Side-chain changes in a nanobody modelled against an ACT domain-containing protein

An aspartate on a strand of the target, flanked by a second aspartate and an isoleucine, marked a site where charged and aliphatic side chains lay close together. The target was an ACT domain-containing protein from a Nitrospiraceae bacterium, possibly a single domain of it, and the binder was a 113-residue nanobody. Structures and binding outcomes were all computed, and nothing was measured.

Target sequence: MVVASGYIEVNGRHNVGKILNELKIRSIGIDDISEDRIMFLMERENIDVIKSEIGLLKSIGDVRNVHLTYYSNEER

Starting nanobody: QVQLVESGGGLVQPGRSLRLSCAASGYDISLYRSAWYRQAPGKQRELVASITAFGRTNYADSVKGRFTISRDNGKNTVYLQMNSLKPEDTAVYYCNVGRSAYWGQGTQVTVSS

Structure prediction before any mutation:
Amino acid sequence: MVVASGYIEVNGRHNVGKILNELKIRSIGIDDISEDRIMFLMERENIDVIKSEIGLLKSIGDVRNVHLTYYSNEER
Amino acid sequence: QVQLVESGGGLVQPGRSLRLSCAASGYDISLYRSAWYRQAPGKQRELVASITAFGRTNYADSVKGRFTISRDNGKNTVYLQMNSLKPEDTAVYYCNVGRSAYWGQGTQVTVSS
């Protein structure tokens, strides 16, 4: 199990709700919402799955950027 | 319209226990970080306990071993079990979801002889 945190920069605050729905569908946790940023938390089998999901998030419309801030494979 | 309603506060003697509840309505909090903060008169608001979307908990050093945060996603409710209460635990306790997003109005806890 790997736990990762990061944030999403959204194009326009009015699009934050749409992006939150995408995170919910993907079972991604939400730590904070501030203006046009969403601070997220992921828990997945390994870092390769996390990297793949980060890539998919970057392809979502109105996502400006996705940043991985921290991860650890010792979180149980 | 999202509402967080705290309950369970009151006046108790030192050494006693209280359980705070924070019921969320109008919003599913299951994938959000939840937390309890407190603010005593003349002091800054401080984090007491937090729980992540995946159940990981953190505690202020002053409450470790005495307080337990938990969440019941079926009831859309966050709890704070406060054991072995001390006078320095006296404060208004606030429920928080999503760090910057949602706050309850607070419930008073008073620990006094």

Residues were numbered sequentially along each chain, not by an antibody scheme. In the starting model, CDR1 lay against target K24, I30 and D31, CDR2 covered target L41 to E43, and CDR3 met the central aspartate, target D32. Each variant carried one change to the nanobody and was compared with the parent, the best design up to that point.

The first change, T52->H, replaced a CDR2 threonine that rested on target L41. Predicted binding was improved, and the variant became the parent. The histidine kept the L41 contact, while binder R99 gained a salt bridge to target D32. The ring may have covered the leucine better, although the benefit could also have been indirect.

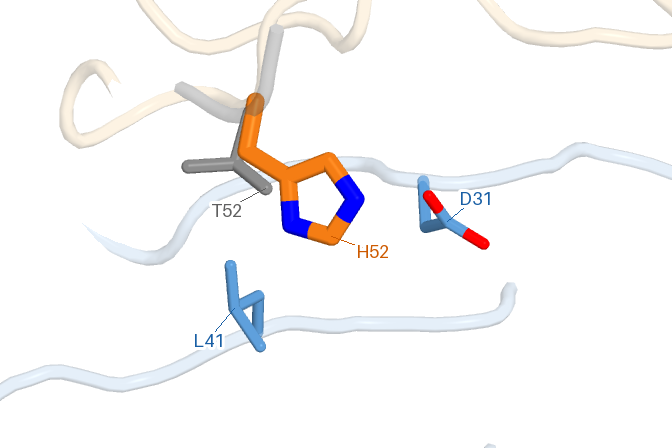
T52->H beside target D31 and L41, with the old side chain gray, the new one orange and target residues blue. These views use one predicted model apiece and draw its polar contacts as dashes; a bond that most other predictions lack is treated as absent in the text.

R56->K altered a CDR2 arginine that formed a salt bridge with target E74 in this parent. Predicted binding was essentially unchanged, and the parent was retained. The lysine found no stable partner. Binder R99 lost its salt bridge, and binder Y32 reached target I33. The ion pair with E74 appeared to contribute little.

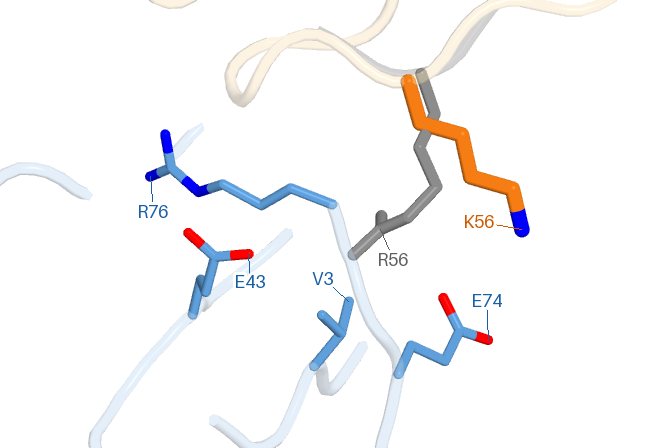
R56->K with target V3, E43, E74 and R76.

In F54->R, the residue replaced was a CDR2 phenylalanine lying across target L41, M42 and E43. Predicted affinity fell sharply, and the complex could not be modelled with confidence. Despite the nearby glutamate, a flexible cation was probably a poor substitute for a flat, nonpolar ring on this strand.

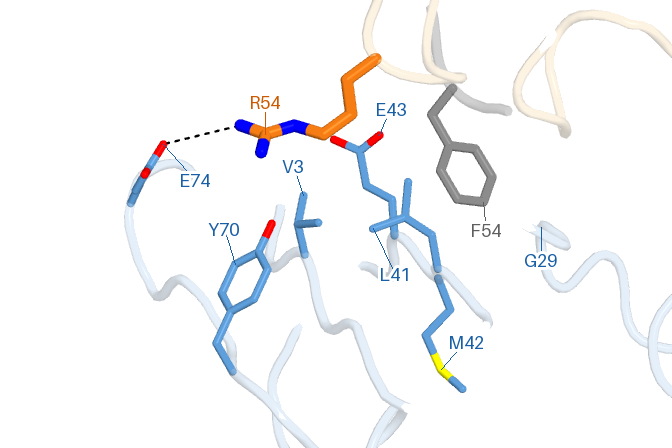
F54->R with target G29, L41, M42, E43 and their neighbours.

L31->N changed a CDR1 leucine that touched target K24 and S27 and shared a main-chain hydrogen bond with target I30. The variant ranked better and was carried forward. Asparagine preserved the I30 bond and the K24 contact, and added hydrogen bonds to K24 and to the backbone of target I28. Binder Y32 gained contact with target I33, while the salt bridge from binder R99 disappeared. The amide probably satisfied polar groups that leucine could only cover.

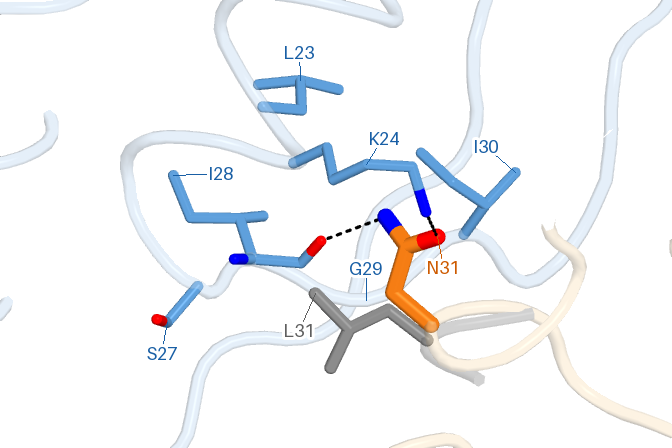
L31->N with target K24, S27, I28 and I30 among the residues drawn.

R56->N returned to the CDR2 arginine, which now lay against the like-charged target R76. The predicted effect was neutral, and arginine stayed. Asparagine made no lasting contact with the target. Since neither keeping nor removing the charge mattered, position 56 seemed peripheral.

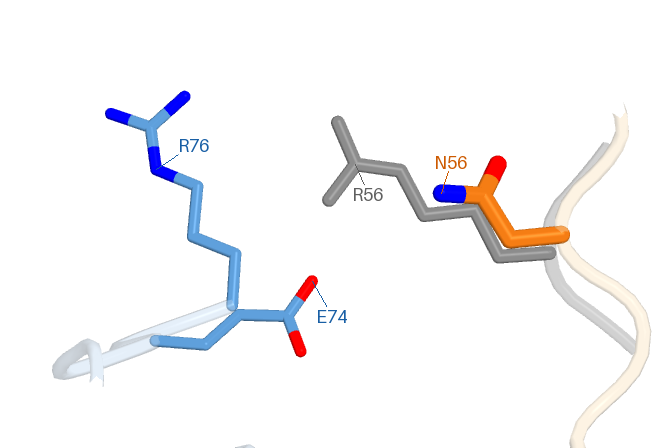
R56->N near target E74 and R76.

Y32->V shortened a CDR1 tyrosine that contacted target I30 and I33. Predicted binding was reduced. Valine still met I30 but not I33, and new contacts from binder Y27, A53 and R99 to target L20, G29 and D31, respectively, did not compensate. The smaller side chain likely covered less of the hydrophobic surface.

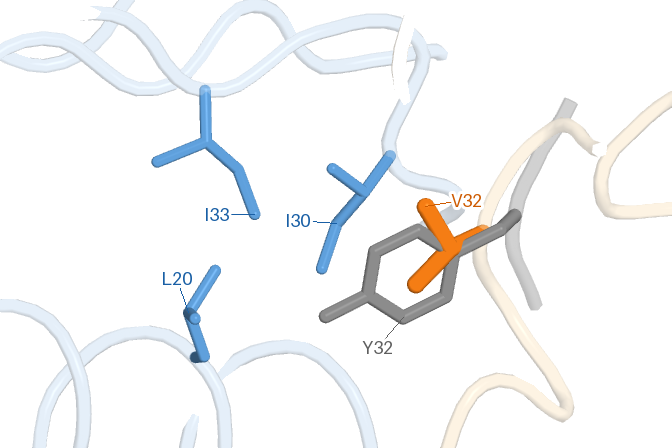
Y32->V with target L20, I30 and I33.

G98->D added a carboxylate in CDR3, where glycine had only grazed target D31, D32 and I33. The predicted effect was strongly negative, and no reliable binding arrangement emerged. Repulsion from the two target aspartates was plausible, as was simple crowding.

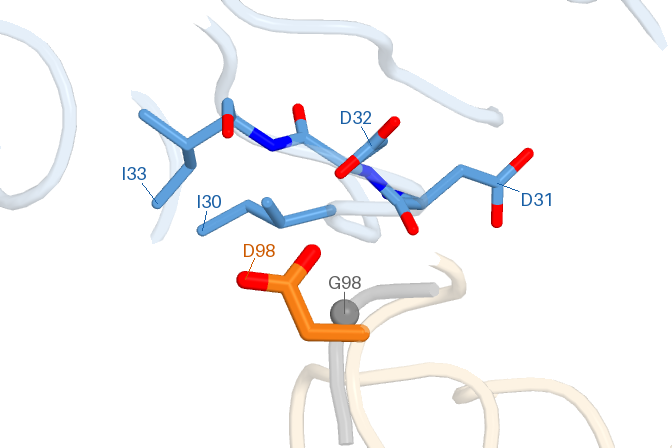
G98->D with target I30, D31, D32 and I33.

G98->A placed a methyl group on the same lightly contacting glycine. Predicted affinity rose, and this variant became the parent. Alanine settled against target D32 and I33, while binder Y32 gave up its I33 contact. The methyl group probably filled a small gap and may also have steadied the loop.

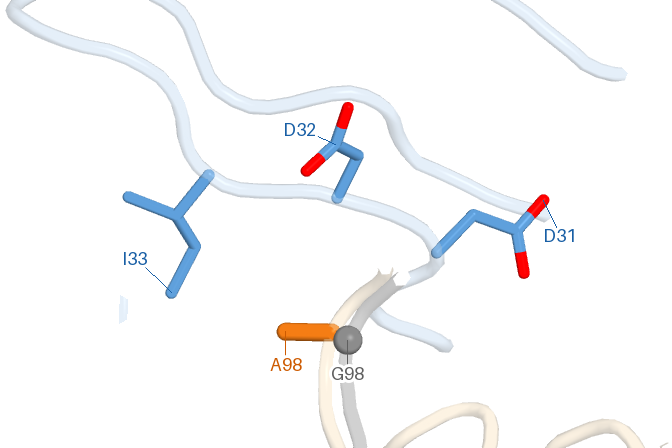
G98->A with target D31, D32 and I33.

Y102->F removed the hydroxyl from a CDR3 tyrosine in marginal contact with target I33. The variant ranked about level with the parent and was not adopted. Phenylalanine brushed I33 in the same way, suggesting that the hydroxyl was dispensable.

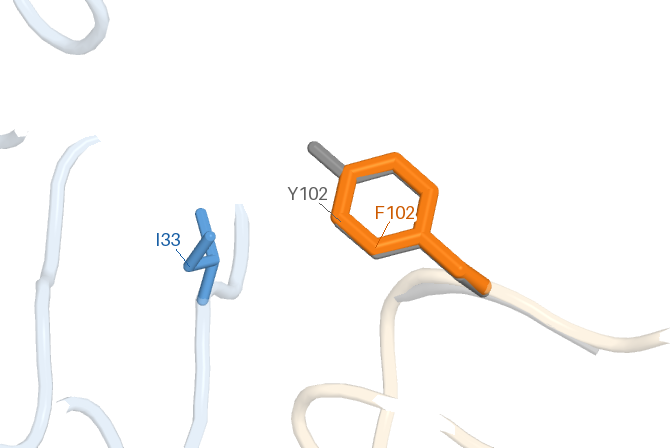
Y102->F beside target I33.

R33->P replaced a CDR1 arginine that lay on target D31 and was hydrogen bonded, backbone to backbone, with target I30. The variant ranked far worse. Its placement on the target was uncertain. Proline has no amide hydrogen and restricts the main chain, so it probably disrupted the pairing with the target strand, although loss of the arginine side chain may have contributed.

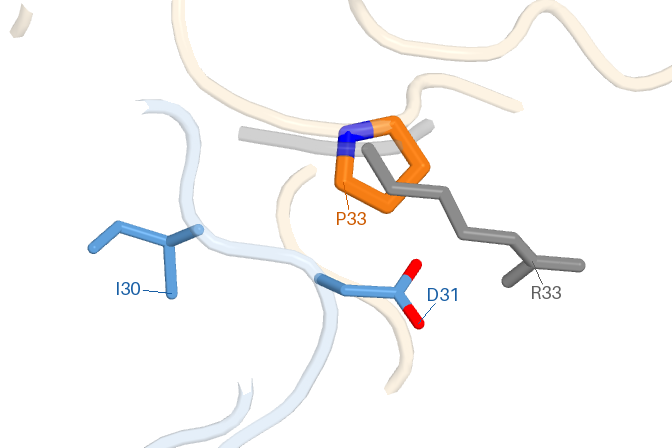
R33->P with target I30 and D31.

S100->P altered a CDR3 serine that hydrogen bonded to target D32 through both backbone and side chain. Predicted binding was greatly reduced. Proline only skimmed target D32 and I33, binder A98 lost its contacts with both, and binder R99 lost a main-chain bond to target D31. Removing the donors that held the aspartate apparently loosened the neighbouring loop as well.

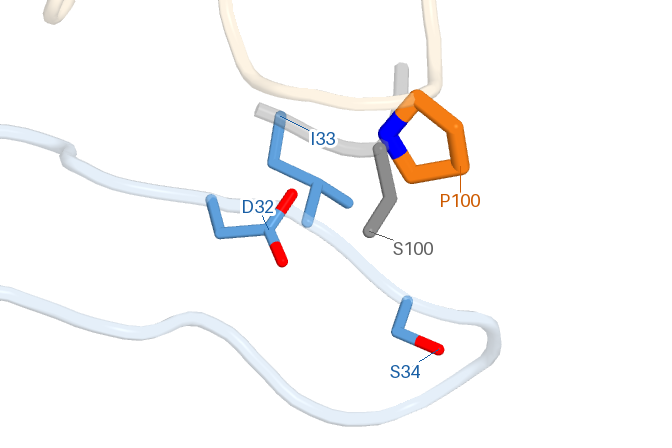
S100->P with target D32, I33 and S34.

N31->M exchanged the CDR1 asparagine that bonded to target K24 and the backbones of target I28 and I30. The predicted effect was negative. Methionine kept the main-chain bond to I30 and touched target S27 and I28, but the side-chain hydrogen bonds were gone, as was the contact of binder A98 with target D32. With leucine also ranking below asparagine, this position appeared to favor hydrogen bonding over nonpolar bulk.

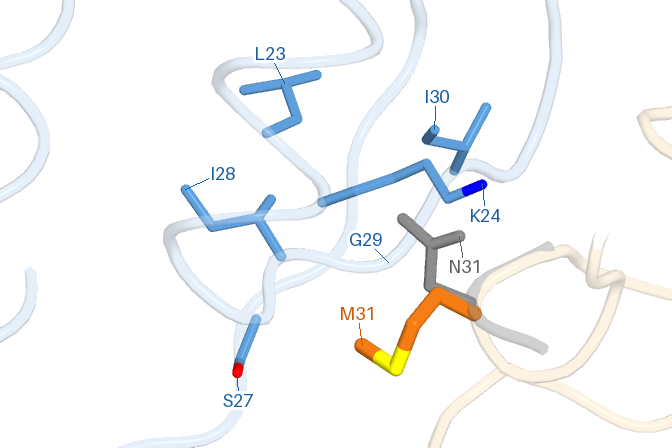
N31->M with target K24, S27, I28 and I30 among the residues drawn.

D28->N neutralized a CDR1 aspartate that lay against target K24 and formed a salt bridge with it. Predicted affinity held steady, and the parent stood. Asparagine remained on the lysine and hydrogen bonded to it, so a neutral acceptor seemed to serve as well as a charged one.

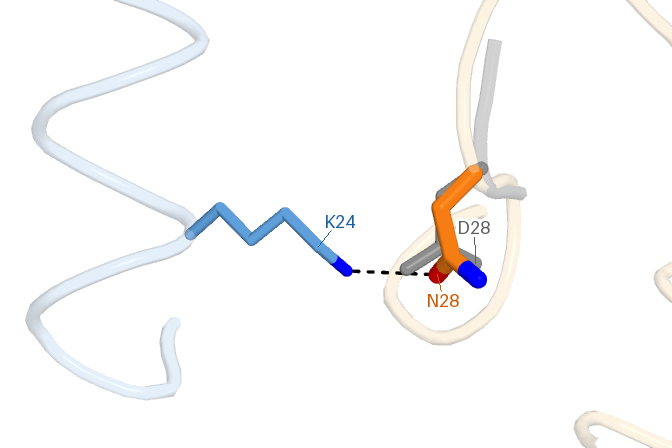
D28->N beside target K24.

A101->W enlarged a CDR3 alanine that had little contact with target D32 and I33. This variant ranked worse. The indole reached target L20 and I33, but binder A98 no longer rested on target D32. The added hydrophobic contact may have come at the cost of shifting CDR3 from its close fit.

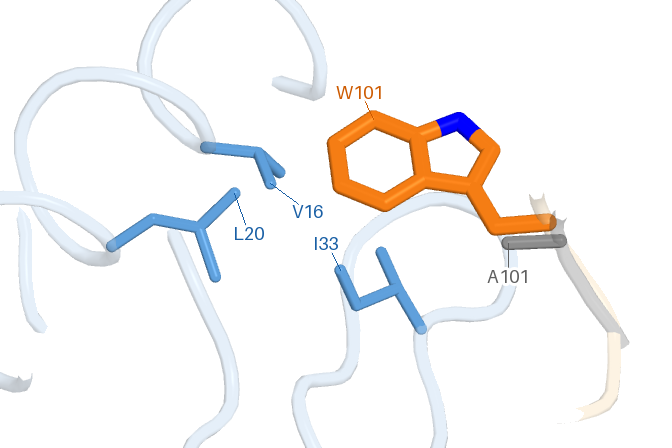
A101->W with target V16, L20 and I33.

Y32->P revisited the CDR1 tyrosine, whose remaining partner was target I30. Predicted affinity dropped steeply. Proline still touched I30, but binder N31 lost its hydrogen bond to target K24 and packed against I30, and binder H52 traded target L41 for a hydrogen bond to target D31. Beyond the loss of the aromatic ring, shared with valine, the constrained backbone probably altered how the nanobody sat.

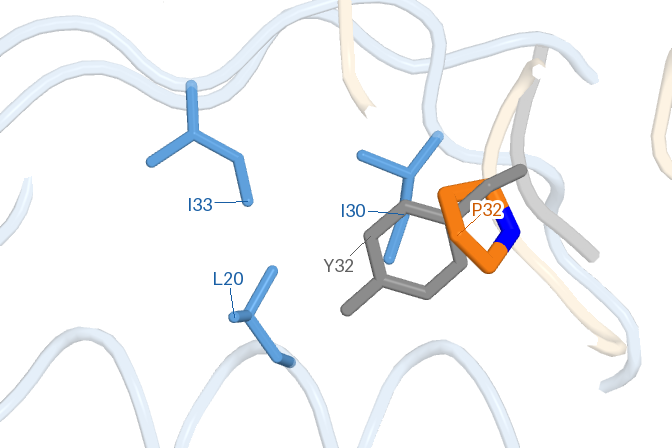
Y32->P with target L20, I30 and I33.

F54->K put lysine in place of the phenylalanine covering target L41, M42 and E43. Predicted binding was much reduced, and the model gave no dependable orientation. The agreement with arginine suggested that this patch needed nonpolar cover, although only cationic replacements were examined.

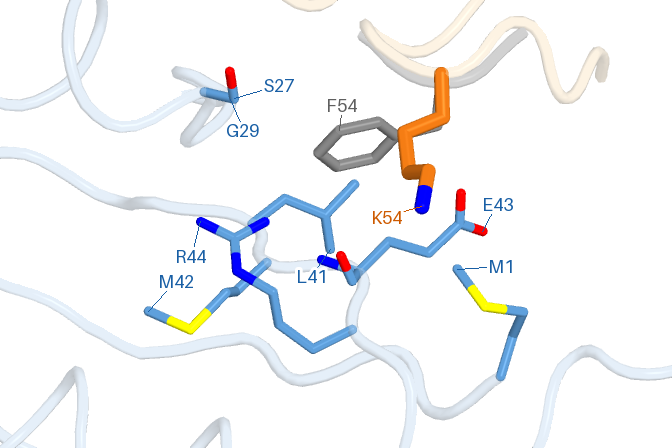
F54->K, laid onto the parent's pose, with target L41, M42, E43 and surrounding residues.

A98->V added branching to the alanine seated on target D32 and I33. The variant ranked far below the parent. Valine retained both contacts, and binder H52 gained a hydrogen bond to target D31, so the contacts did not explain the result. Crowding or loop strain from the branched side chain was possible.

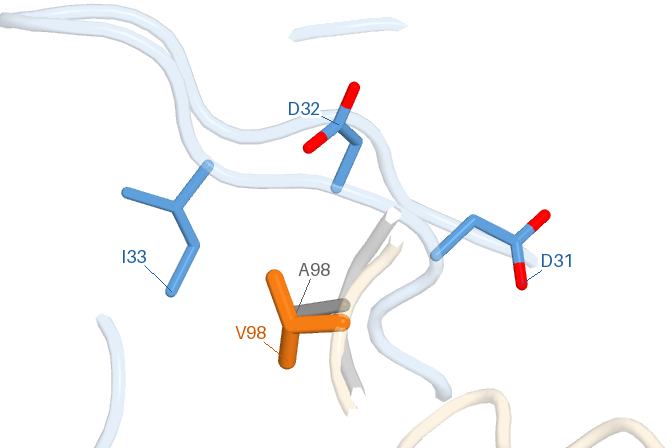
A98->V with target D31, D32 and I33.

A98->N offered a neutral amide to the same target D32 and I33 surface. The predicted effect was markedly negative, with no trustworthy model of the complex. Because aspartate, valine and asparagine all fared badly despite their different chemistry, size was the likeliest limit at position 98.

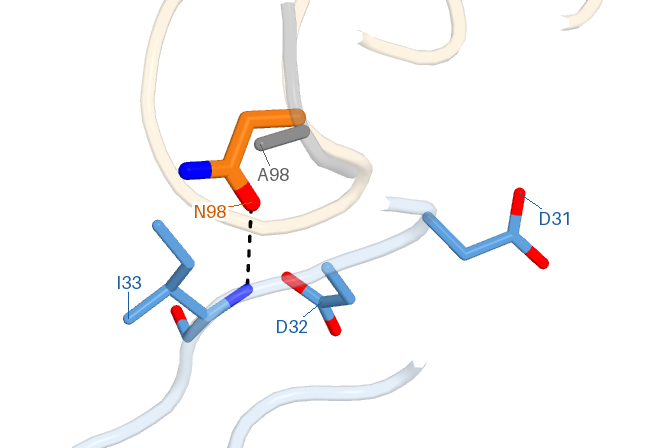
A98->N with target D31, D32 and I33.

Y102->V removed the ring from the tyrosine at the fringe of target I33. Predicted affinity fell by a wide margin. Valine had no consistent target contact, binder A98 shifted from target D32 and I33 to D31, and binder N31 lost its hydrogen bond to target K24. Since phenylalanine had been tolerated, the ring probably supported the shape of CDR3 more than it bound the target.

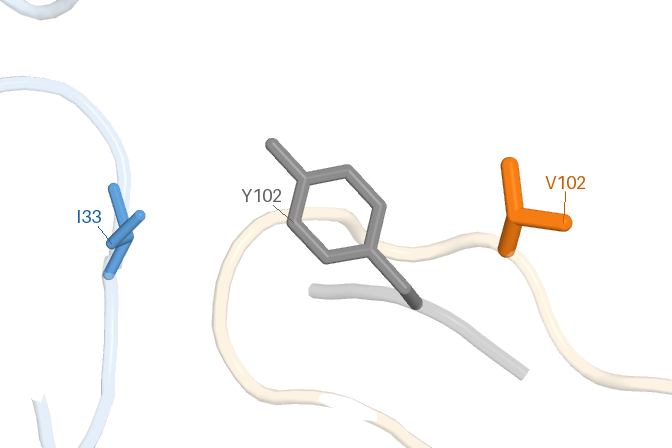
Y102->V beside target I33.

The best design overall combined L31->N + T52->H + G98->A. It ranked far better than the starting nanobody, and its interface was predicted with confidence.

Final nanobody: QVQLVESGGGLVQPGRSLRLSCAASGYDISNYRSAWYRQAPGKQRELVASIHAFGRTNYADSVKGRFTISRDNGKNTVYLQMNSLKPEDTAVYYCNVARSAYWGQGTQVTVSS

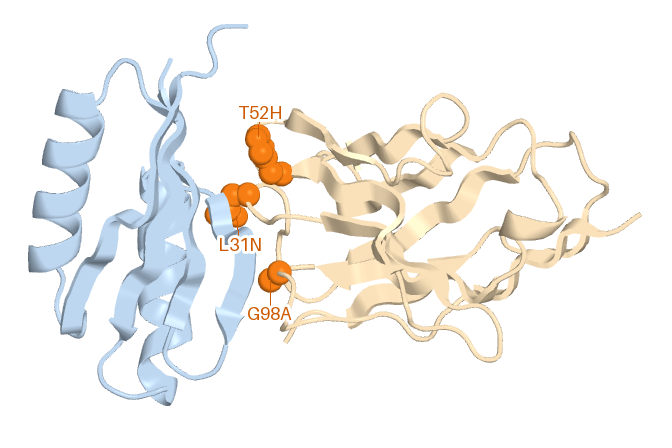
The final complex, with the target pale blue, the nanobody pale orange and side chains that differ from the start as orange spheres.

The predictions favored a binder that followed the target strand from I30 to I33, with main-chain hydrogen bonds from binder positions 31, 33 and 99 and with binder S100 donating to target D32. Target K24 was best met by short polar residues: asparagine at binder position 31, and aspartate or asparagine at 28. Among the residues tried, the nonpolar surfaces favored tyrosine at binder position 32 over target I30, histidine at 52 over target L41, and phenylalanine at 54 across target L41 to E43. Binder position 98 suited a methyl group and nothing larger, 102 suited an aromatic ring, and 56 tolerated each replacement.

The models disfavored proline at binder positions 32, 33 and 100, positive charge at 54, long nonpolar side chains at 31 and tryptophan at 101. At this site, predicted binding depended more on a close fit and preserved hydrogen bonds than on added bulk or peripheral salt bridges.